Client: How does a nanobody grip a site that mixes small greasy side chains, charged groups and exposed backbone? The target is a DUF493 family protein from a Myxococcales bacterium.

Target: MTSTPTPPHPRTAPSRDALLAVHDFPGEFIIKVFGPGPEQSDFNTRAAALAREVIRDEARITTRERVTPSGAKVCVTLEMHVLTVEEVEQVYARLYTLRDLLMIL

Starting nanobody: QVQLQESGGGLVEAGGSLRLSCLGSGLFSSIKRVGWFRQAPGKEREFVASIRMSDGSTNYADSVKGRFTISRDNAKNTVYLQMSSLKPEDTAVYYCAGSPFSTLPVWGQGTQVTVSS

Modelled complex:
Amino acid sequence: MTSTPTPPHPRTAPSRDALLAVHDFPGEFIIKVFGPGPEQSDFNTRAAALAREVIRDEARITTRERVTPSGAKVCVTLEMHVLTVEEVEQVYARLYTLRDLLMIL
Amino acid sequence: QVQLQESGGGLVEAGGSLRLSCLGSGLFSSIKRVGWFRQAPGKEREFVASIRMSDGSTNYADSVKGRFTISRDNAKNTVYLQMSSLKPEDTAVYYCAGSPFSTLPVWGQGTQVTVSS
Repeated sequence: MTSTPTPPHPRTAPSRDALLAVHDFPGEFIIKVFGPGPEQSDFNTRAAALAREVIRDEARITTRERVTPSGAKVCVTLEMHVLTVEEVEQVYARLYTLRDLLMIL
Repeated sequence: QVQLQESGGGLVEAGGSLRLSCLGSGLFSSIKRVGWFRQAPGKEREFVASIRMSDGSTNYADSVKGRFTISRDNAKNTVYLQMSSLKPEDTAVYYCAGSPFSTLPVWGQGTQVTVSS
């Protein structure tokens, strides 16, 4: 018997070459993260905290939330000023550790 | 809700010229940079050129510098790739891409360019 990790979440991270070609570094980068709404979970807080582990300067990140009309789901919008493509890659990597992640755009 | 559509590909003789177009629809003004990429059979996709929509500043891969020119027409929601002095090694499917609202890139479906010797 082998220990297995939690099943992986869908992966939608863009390739490095696409990121470098169509975004400025330094520059603005926006990620939308979808998960269970605030009545069922602390997903919104955990998603924002993970992004802030990478973007440690409070002046370089703003988080916004939009909850579906039913309250069942939340979209957390991470508005970032990123310095390097590596910061974007690191944010995606941390966000993919969220077990209740529904989608990242 | 931004869609990109490439056009202008075709068969051209070596040394010839061809102009590709990347037409944007929807909220195309939300795209800050447009890039061209190409993928030859059996090869990885590679960067060709990019343009910042606000000021027109450009960037080129070394392999195309001096031969290709990227430009934009904001009134027509279109980005162009003018290709000159074409070589057989420029044969590939050419794609355009952009990042609406500074998010994940959106890609077109591609247009084939074939350069015969």

Consultant: In the starting model, binder framework residues cover the target helix around A18 and A21, binder R33 and R52 pair with target D24, and CDR3 reaches the strand carrying target I30. Numbering is sequential along each chain. Every structure and outcome here is computed, not measured.

Client: Assume the first round introduces R33->N + L104->P into the binder. Does binding drop?

Consultant: Yes, it's predicted to drop sharply, with no reliable pose. Asparagine cannot keep R33's salt bridge to target D24, and proline may distort CDR3 where L104 meets target P14, Y92 and L105. Either could be responsible.

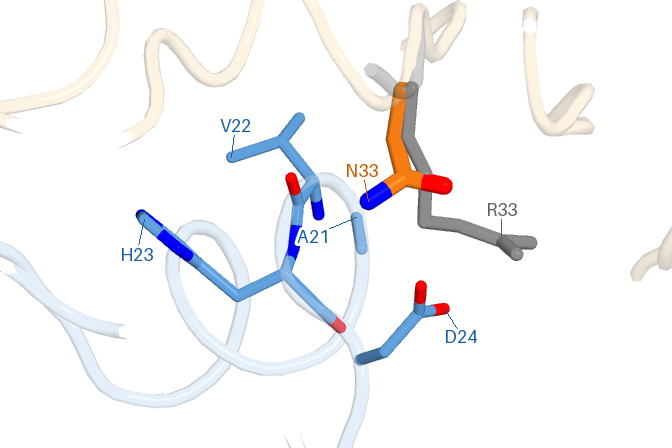
R33->N on the earlier pose near target V22, H23 and D24, with the old side chain gray, the new orange and the target blue. Only one of the repeated predictions is pictured each time, with dashes for its possible hydrogen bonds; the discussion ignores those that don't recur across predictions.

Client: Should R52->K + S102->K be avoided?

Consultant: Not necessarily; the prediction is neutral, so the baseline stays. Binder K52 loses the salt bridge to target D24. Binder K102 still touches target E28 and keeps the backbone hydrogen bond to I30, which needs no particular side chain.

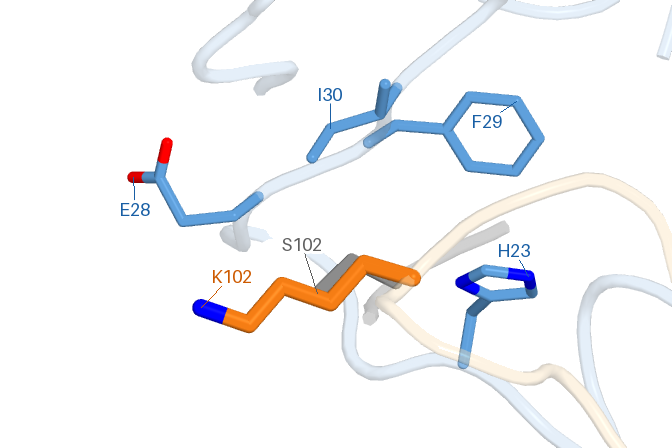
S102->K beside target E28, F29 and I30.

Client: Does S99->W + T103->W cost us anything?

Consultant: Yes, predicted binding falls, and the pose becomes uncertain. These small CDR3 residues sit against target V22, H23 and I30, where two indole rings probably lack room.

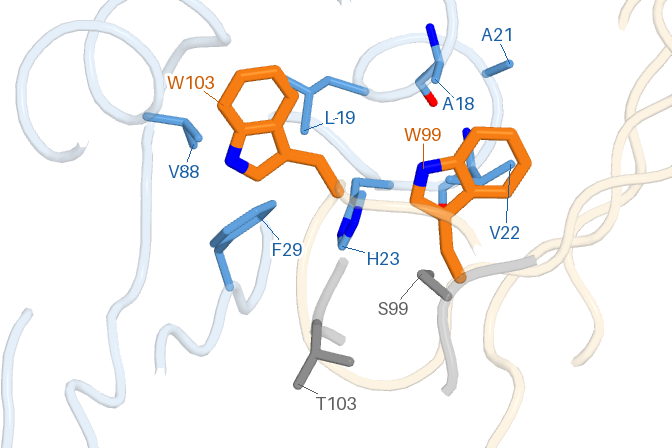
S99->W + T103->W on the earlier pose near target V22, H23 and F29.

Client: Suppose we make S102->I. Does binding weaken?

Consultant: Yes, it's predicted to weaken, with no dependable pose. Lysine fits here, so size alone is an unlikely cause. Isoleucine's branched, greasy side chain may suit this spot beside target E28 poorly.

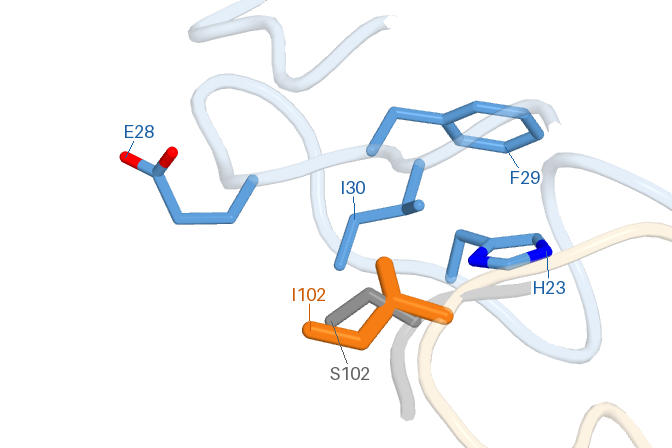
S102->I beside target E28, F29 and I30.

Client: Should we steer clear of R33->F + R52->I?

Consultant: Yes, predicted binding plunges, and no convincing pose emerges. Both binder arginines pairing with target D24 become hydrophobic, plausibly stranding its carboxylate.

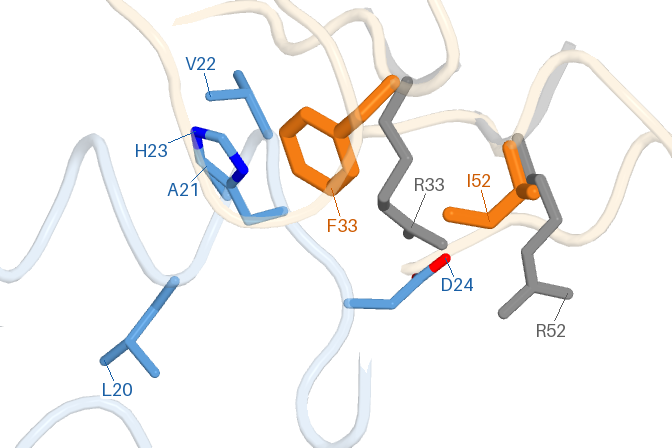
R33->F + R52->I on the earlier pose near target H23 and D24.

Client: Is there a price for S50->F?

Consultant: Yes, a large predicted loss, with the pose unresolved. This CDR2 serine only grazes target A21, and the gap is probably too narrow for a phenyl ring.

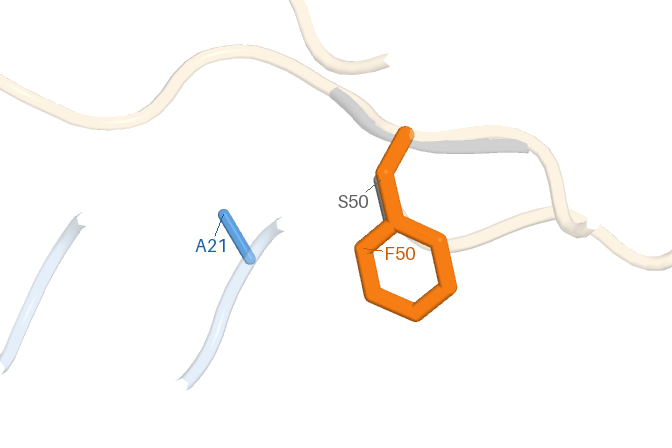
S50->F on the earlier pose beside target A21.

Client: With K32->R + R33->Q in the binder, does binding fall?

Consultant: Yes, it's predicted to fall, and no pose is trustworthy. Binder K32 has no stable target contact, so I suspect the loss of R33's charge beside target D24, though the swaps aren't separated.

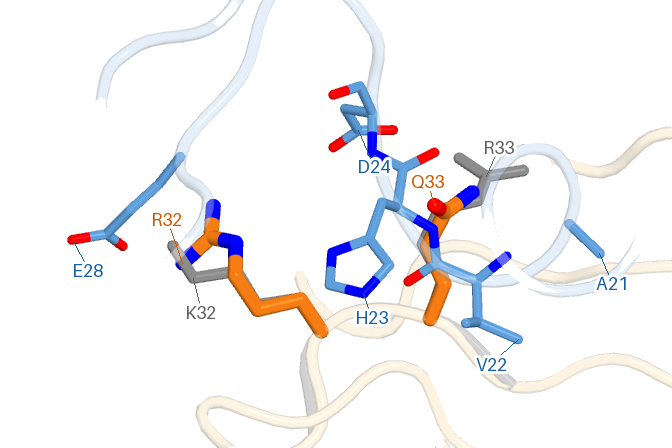
K32->R + R33->Q on the earlier pose near target V22, H23 and D24.

Client: Should S99->A be avoided?

Consultant: No, it greatly boosts predicted binding and becomes the baseline. Binder A99 gives up serine's hydrogen bond to the target V22 backbone but still nestles against V22 and H23. Perhaps a methyl suits this snug spot better than a hydroxyl that must shed water.

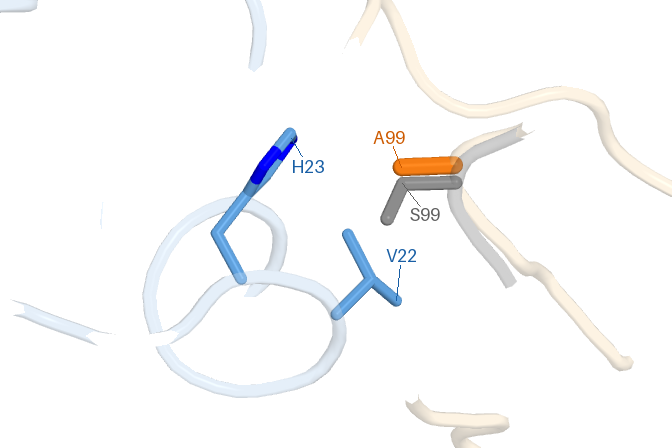
S99->A against target V22 and H23.

Client: Does T103->I cost us anything?

Consultant: Yes, predicted binding declines. Binder I103 keeps its backbone bond to target H23 but leaves I30 for F29, I31, V88 and Y92. Binder S102 meanwhile loses target E28 and the backbone bond to I30, suggesting that the new packing pulls CDR3 off the strand.

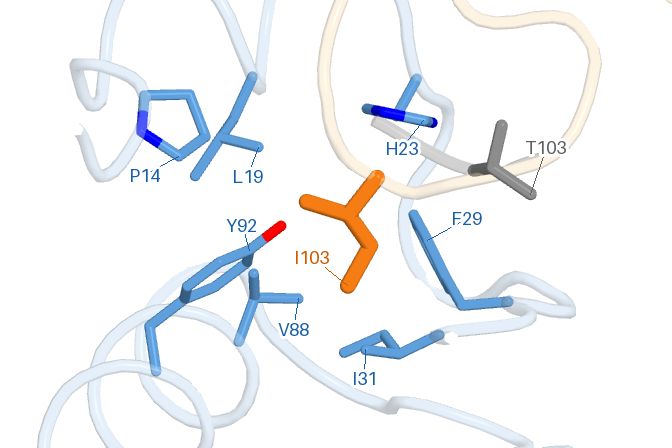
T103->I among target F29, I31, V88 and Y92.

Client: Assume G35->R + F101->S. Does binding drop?

Consultant: Yes, steeply, in a prediction that settles on no pose. Binder G35 and F101 only brush target V22 and I30, respectively. Arginine may crowd the helix, though losing the ring could also matter.

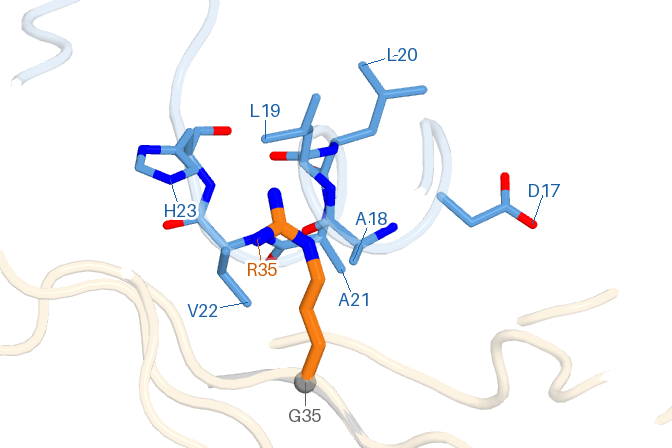
G35->R on the earlier pose near target A21, V22 and H23.

Client: Is R52->V one to avoid?

Consultant: Yes, predicted binding drops heavily. The salt bridge to target D24 goes, the pose shifts, and binder S50 leaves target A21. Lysine also loses that bridge without apparent harm, so length or positive charge may matter more than the bridge itself.

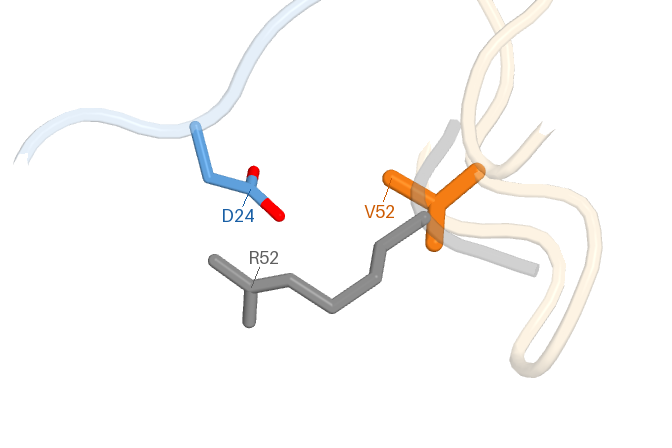
R52->V near target D24.

Client: Do we lose anything with L104->R?

Consultant: No, it gains predicted binding and joins the baseline. Like leucine, binder R104 lies against target P14 and L105. It gives up Y92 but hydrogen-bonds to target Y96 and the T12 backbone, while binder P105 picks up target A18. A greasy stem with a polar tip seems to suit this mixed surface.

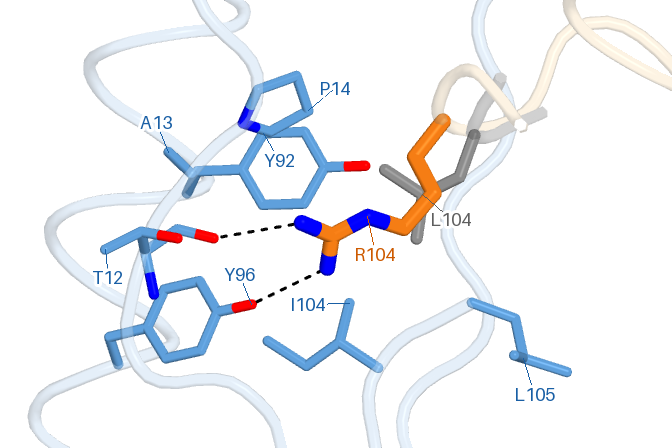
L104->R among target T12, P14, Y96 and L105.

Client: Suppose we introduce R52->K alone. Does binding fall?

Consultant: No, it's predicted to stay level, and the baseline keeps arginine. Lysine again makes no lasting contact with target D24, supporting the idea that a long, positive side chain suffices.

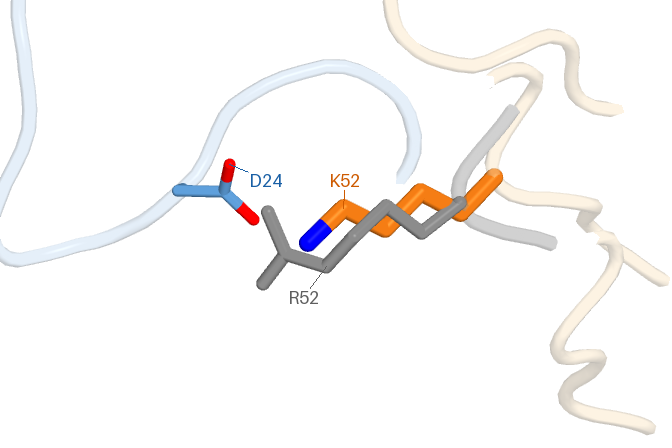
R52->K near target D24.

Client: Should S102->D + T103->L be avoided?

Consultant: No, the pair improves predicted binding and carries forward. Binder D102 keeps serine's contacts with target E28 and I30. Binder L103 holds target H23 and I30 and adds K32, so its reach may help. The contacts don't explain any benefit from aspartate, and neither swap earns sole credit.

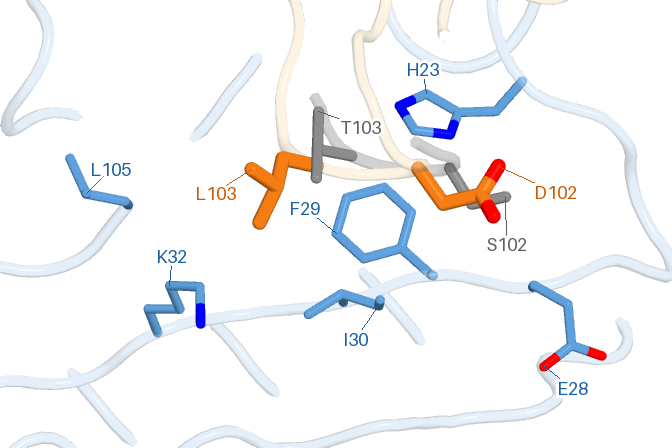
S102->D + T103->L beside target E28, I30 and K32.

Client: Does R33->Y + P105->W cost us binding?

Consultant: Yes, the predicted loss is severe, leaving no credible pose. Tyrosine removes a charge partner for target D24, while tryptophan probably overfills proline's niche among target P14, A18 and V22.

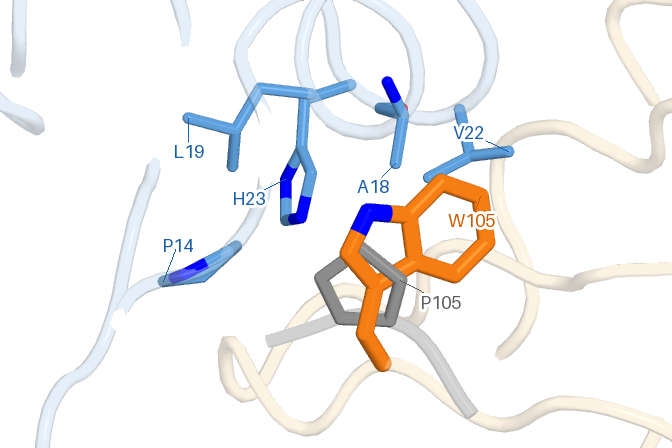
P105->W on the earlier pose near target P14, A18 and V22.

Client: Assume G35->S + D102->T. Does binding weaken?

Consultant: Yes, markedly, and the prediction offers no firm pose. Even serine may crowd target V22. Threonine, beside target E28, branches next to the backbone as isoleucine does, so either swap is suspect.

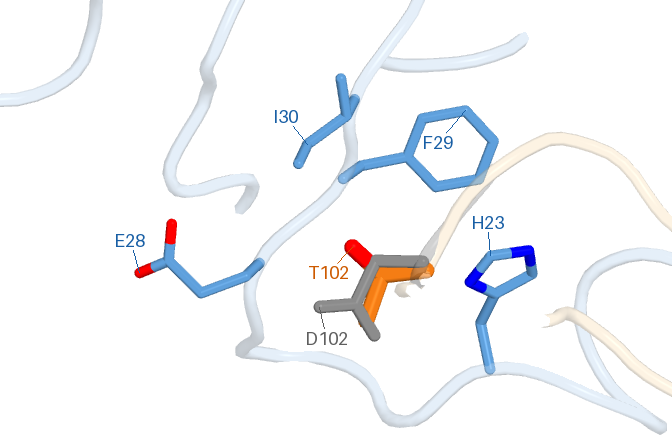
D102->T beside target E28, F29 and I30.

Client: Should we stay away from G98->K + D102->V?

Consultant: Yes, predicted binding falls a long way, with no clear pose. Lysine adds bulk and charge where glycine skims target V22. Valine puts another beta-branched residue where the binder's backbone bonds to target I30.

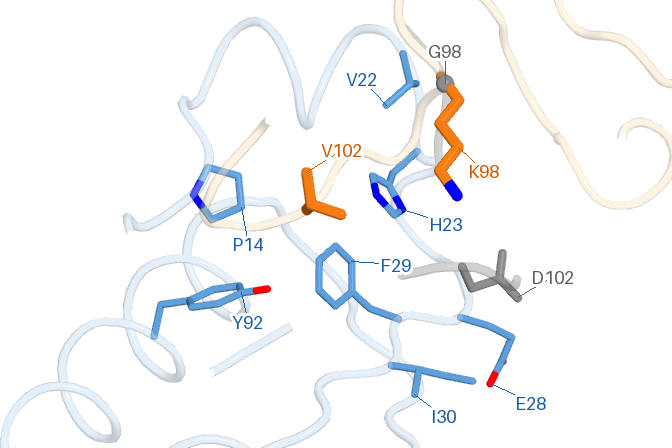
G98->K + D102->V on the earlier pose near target V22, E28 and I30.

Client: Is there a price for A97->P + L103->H?

Consultant: No, predicted binding rises, and both enter the baseline. Binder P97 rests on target V22, which alanine hardly reaches. Binder H103 keeps target H23 and I30 and turns the K32 contact into a hydrogen bond, while binder S50 settles against target A21. Either swap may supply the gain.

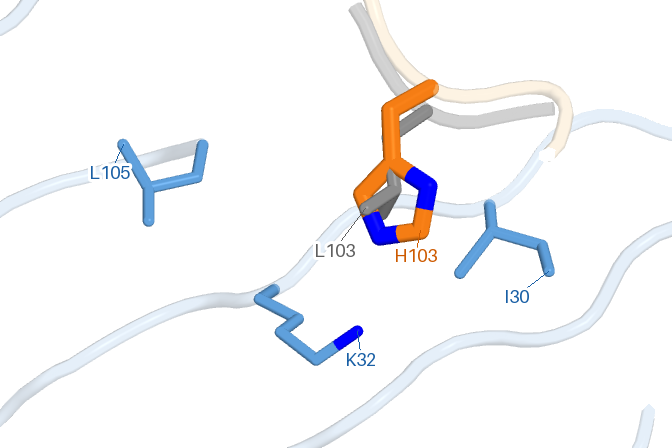
L103->H beside target I30, K32 and L105.

Client: Suppose we make F101->Y. Does binding drop?

Consultant: No, it's predicted to hold, and phenylalanine stays. Either ring only skims target I30, so the hydroxyl apparently finds little to do.

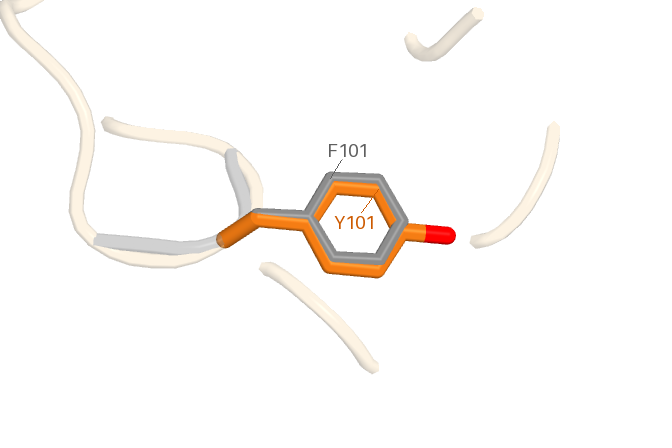
F101->Y, with no target residue close enough to draw.

Client: Which design comes out best?

Consultant: The one carrying A97->P + S99->A + S102->D + T103->H + L104->R. It is predicted to bind far better than the start, with a confidently modelled interface.

Final nanobody: QVQLQESGGGLVEAGGSLRLSCLGSGLFSSIKRVGWFRQAPGKEREFVASIRMSDGSTNYADSVKGRFTISRDNAKNTVYLQMSSLKPEDTAVYYCPGAPFDHRPVWGQGTQVTVSS

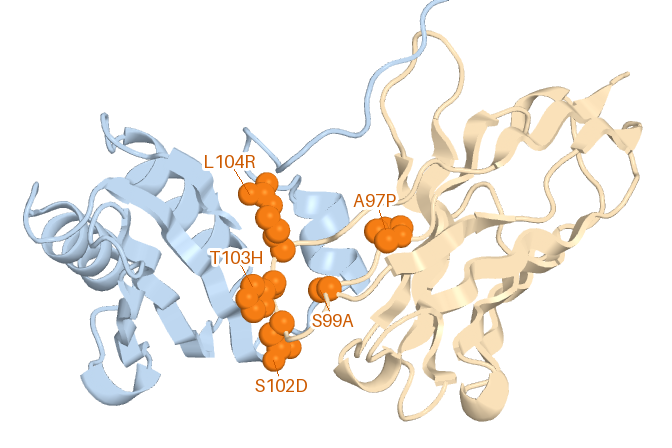
The final complex, with the target pale blue, the binder pale orange and changed side chains as orange spheres.

Client: So what does this target want?

Consultant: The predictions favor a close, mostly nonpolar fit over the target helix, from binder F37, F47, W107, P97, P105 and especially the small A99. Near target D24, they favor arginine at binder 33, though it is never swapped alone, and arginine or lysine at 52.

Along the target strand, they favor preserving binder 102's backbone bond to I30, with a polar residue that isn't beta-branched, and histidine or leucine at 103 reaching target K32. At binder 104, arginine offers both packing and hydrogen bonds.

They disfavor a bulky ring at binder 50, valine at 52 and isoleucine at 102 or 103. On the weaker evidence of paired swaps, they also argue against enlarging the binder's glycines at 35 and 98 or placing tryptophan at 99, 103 or 105.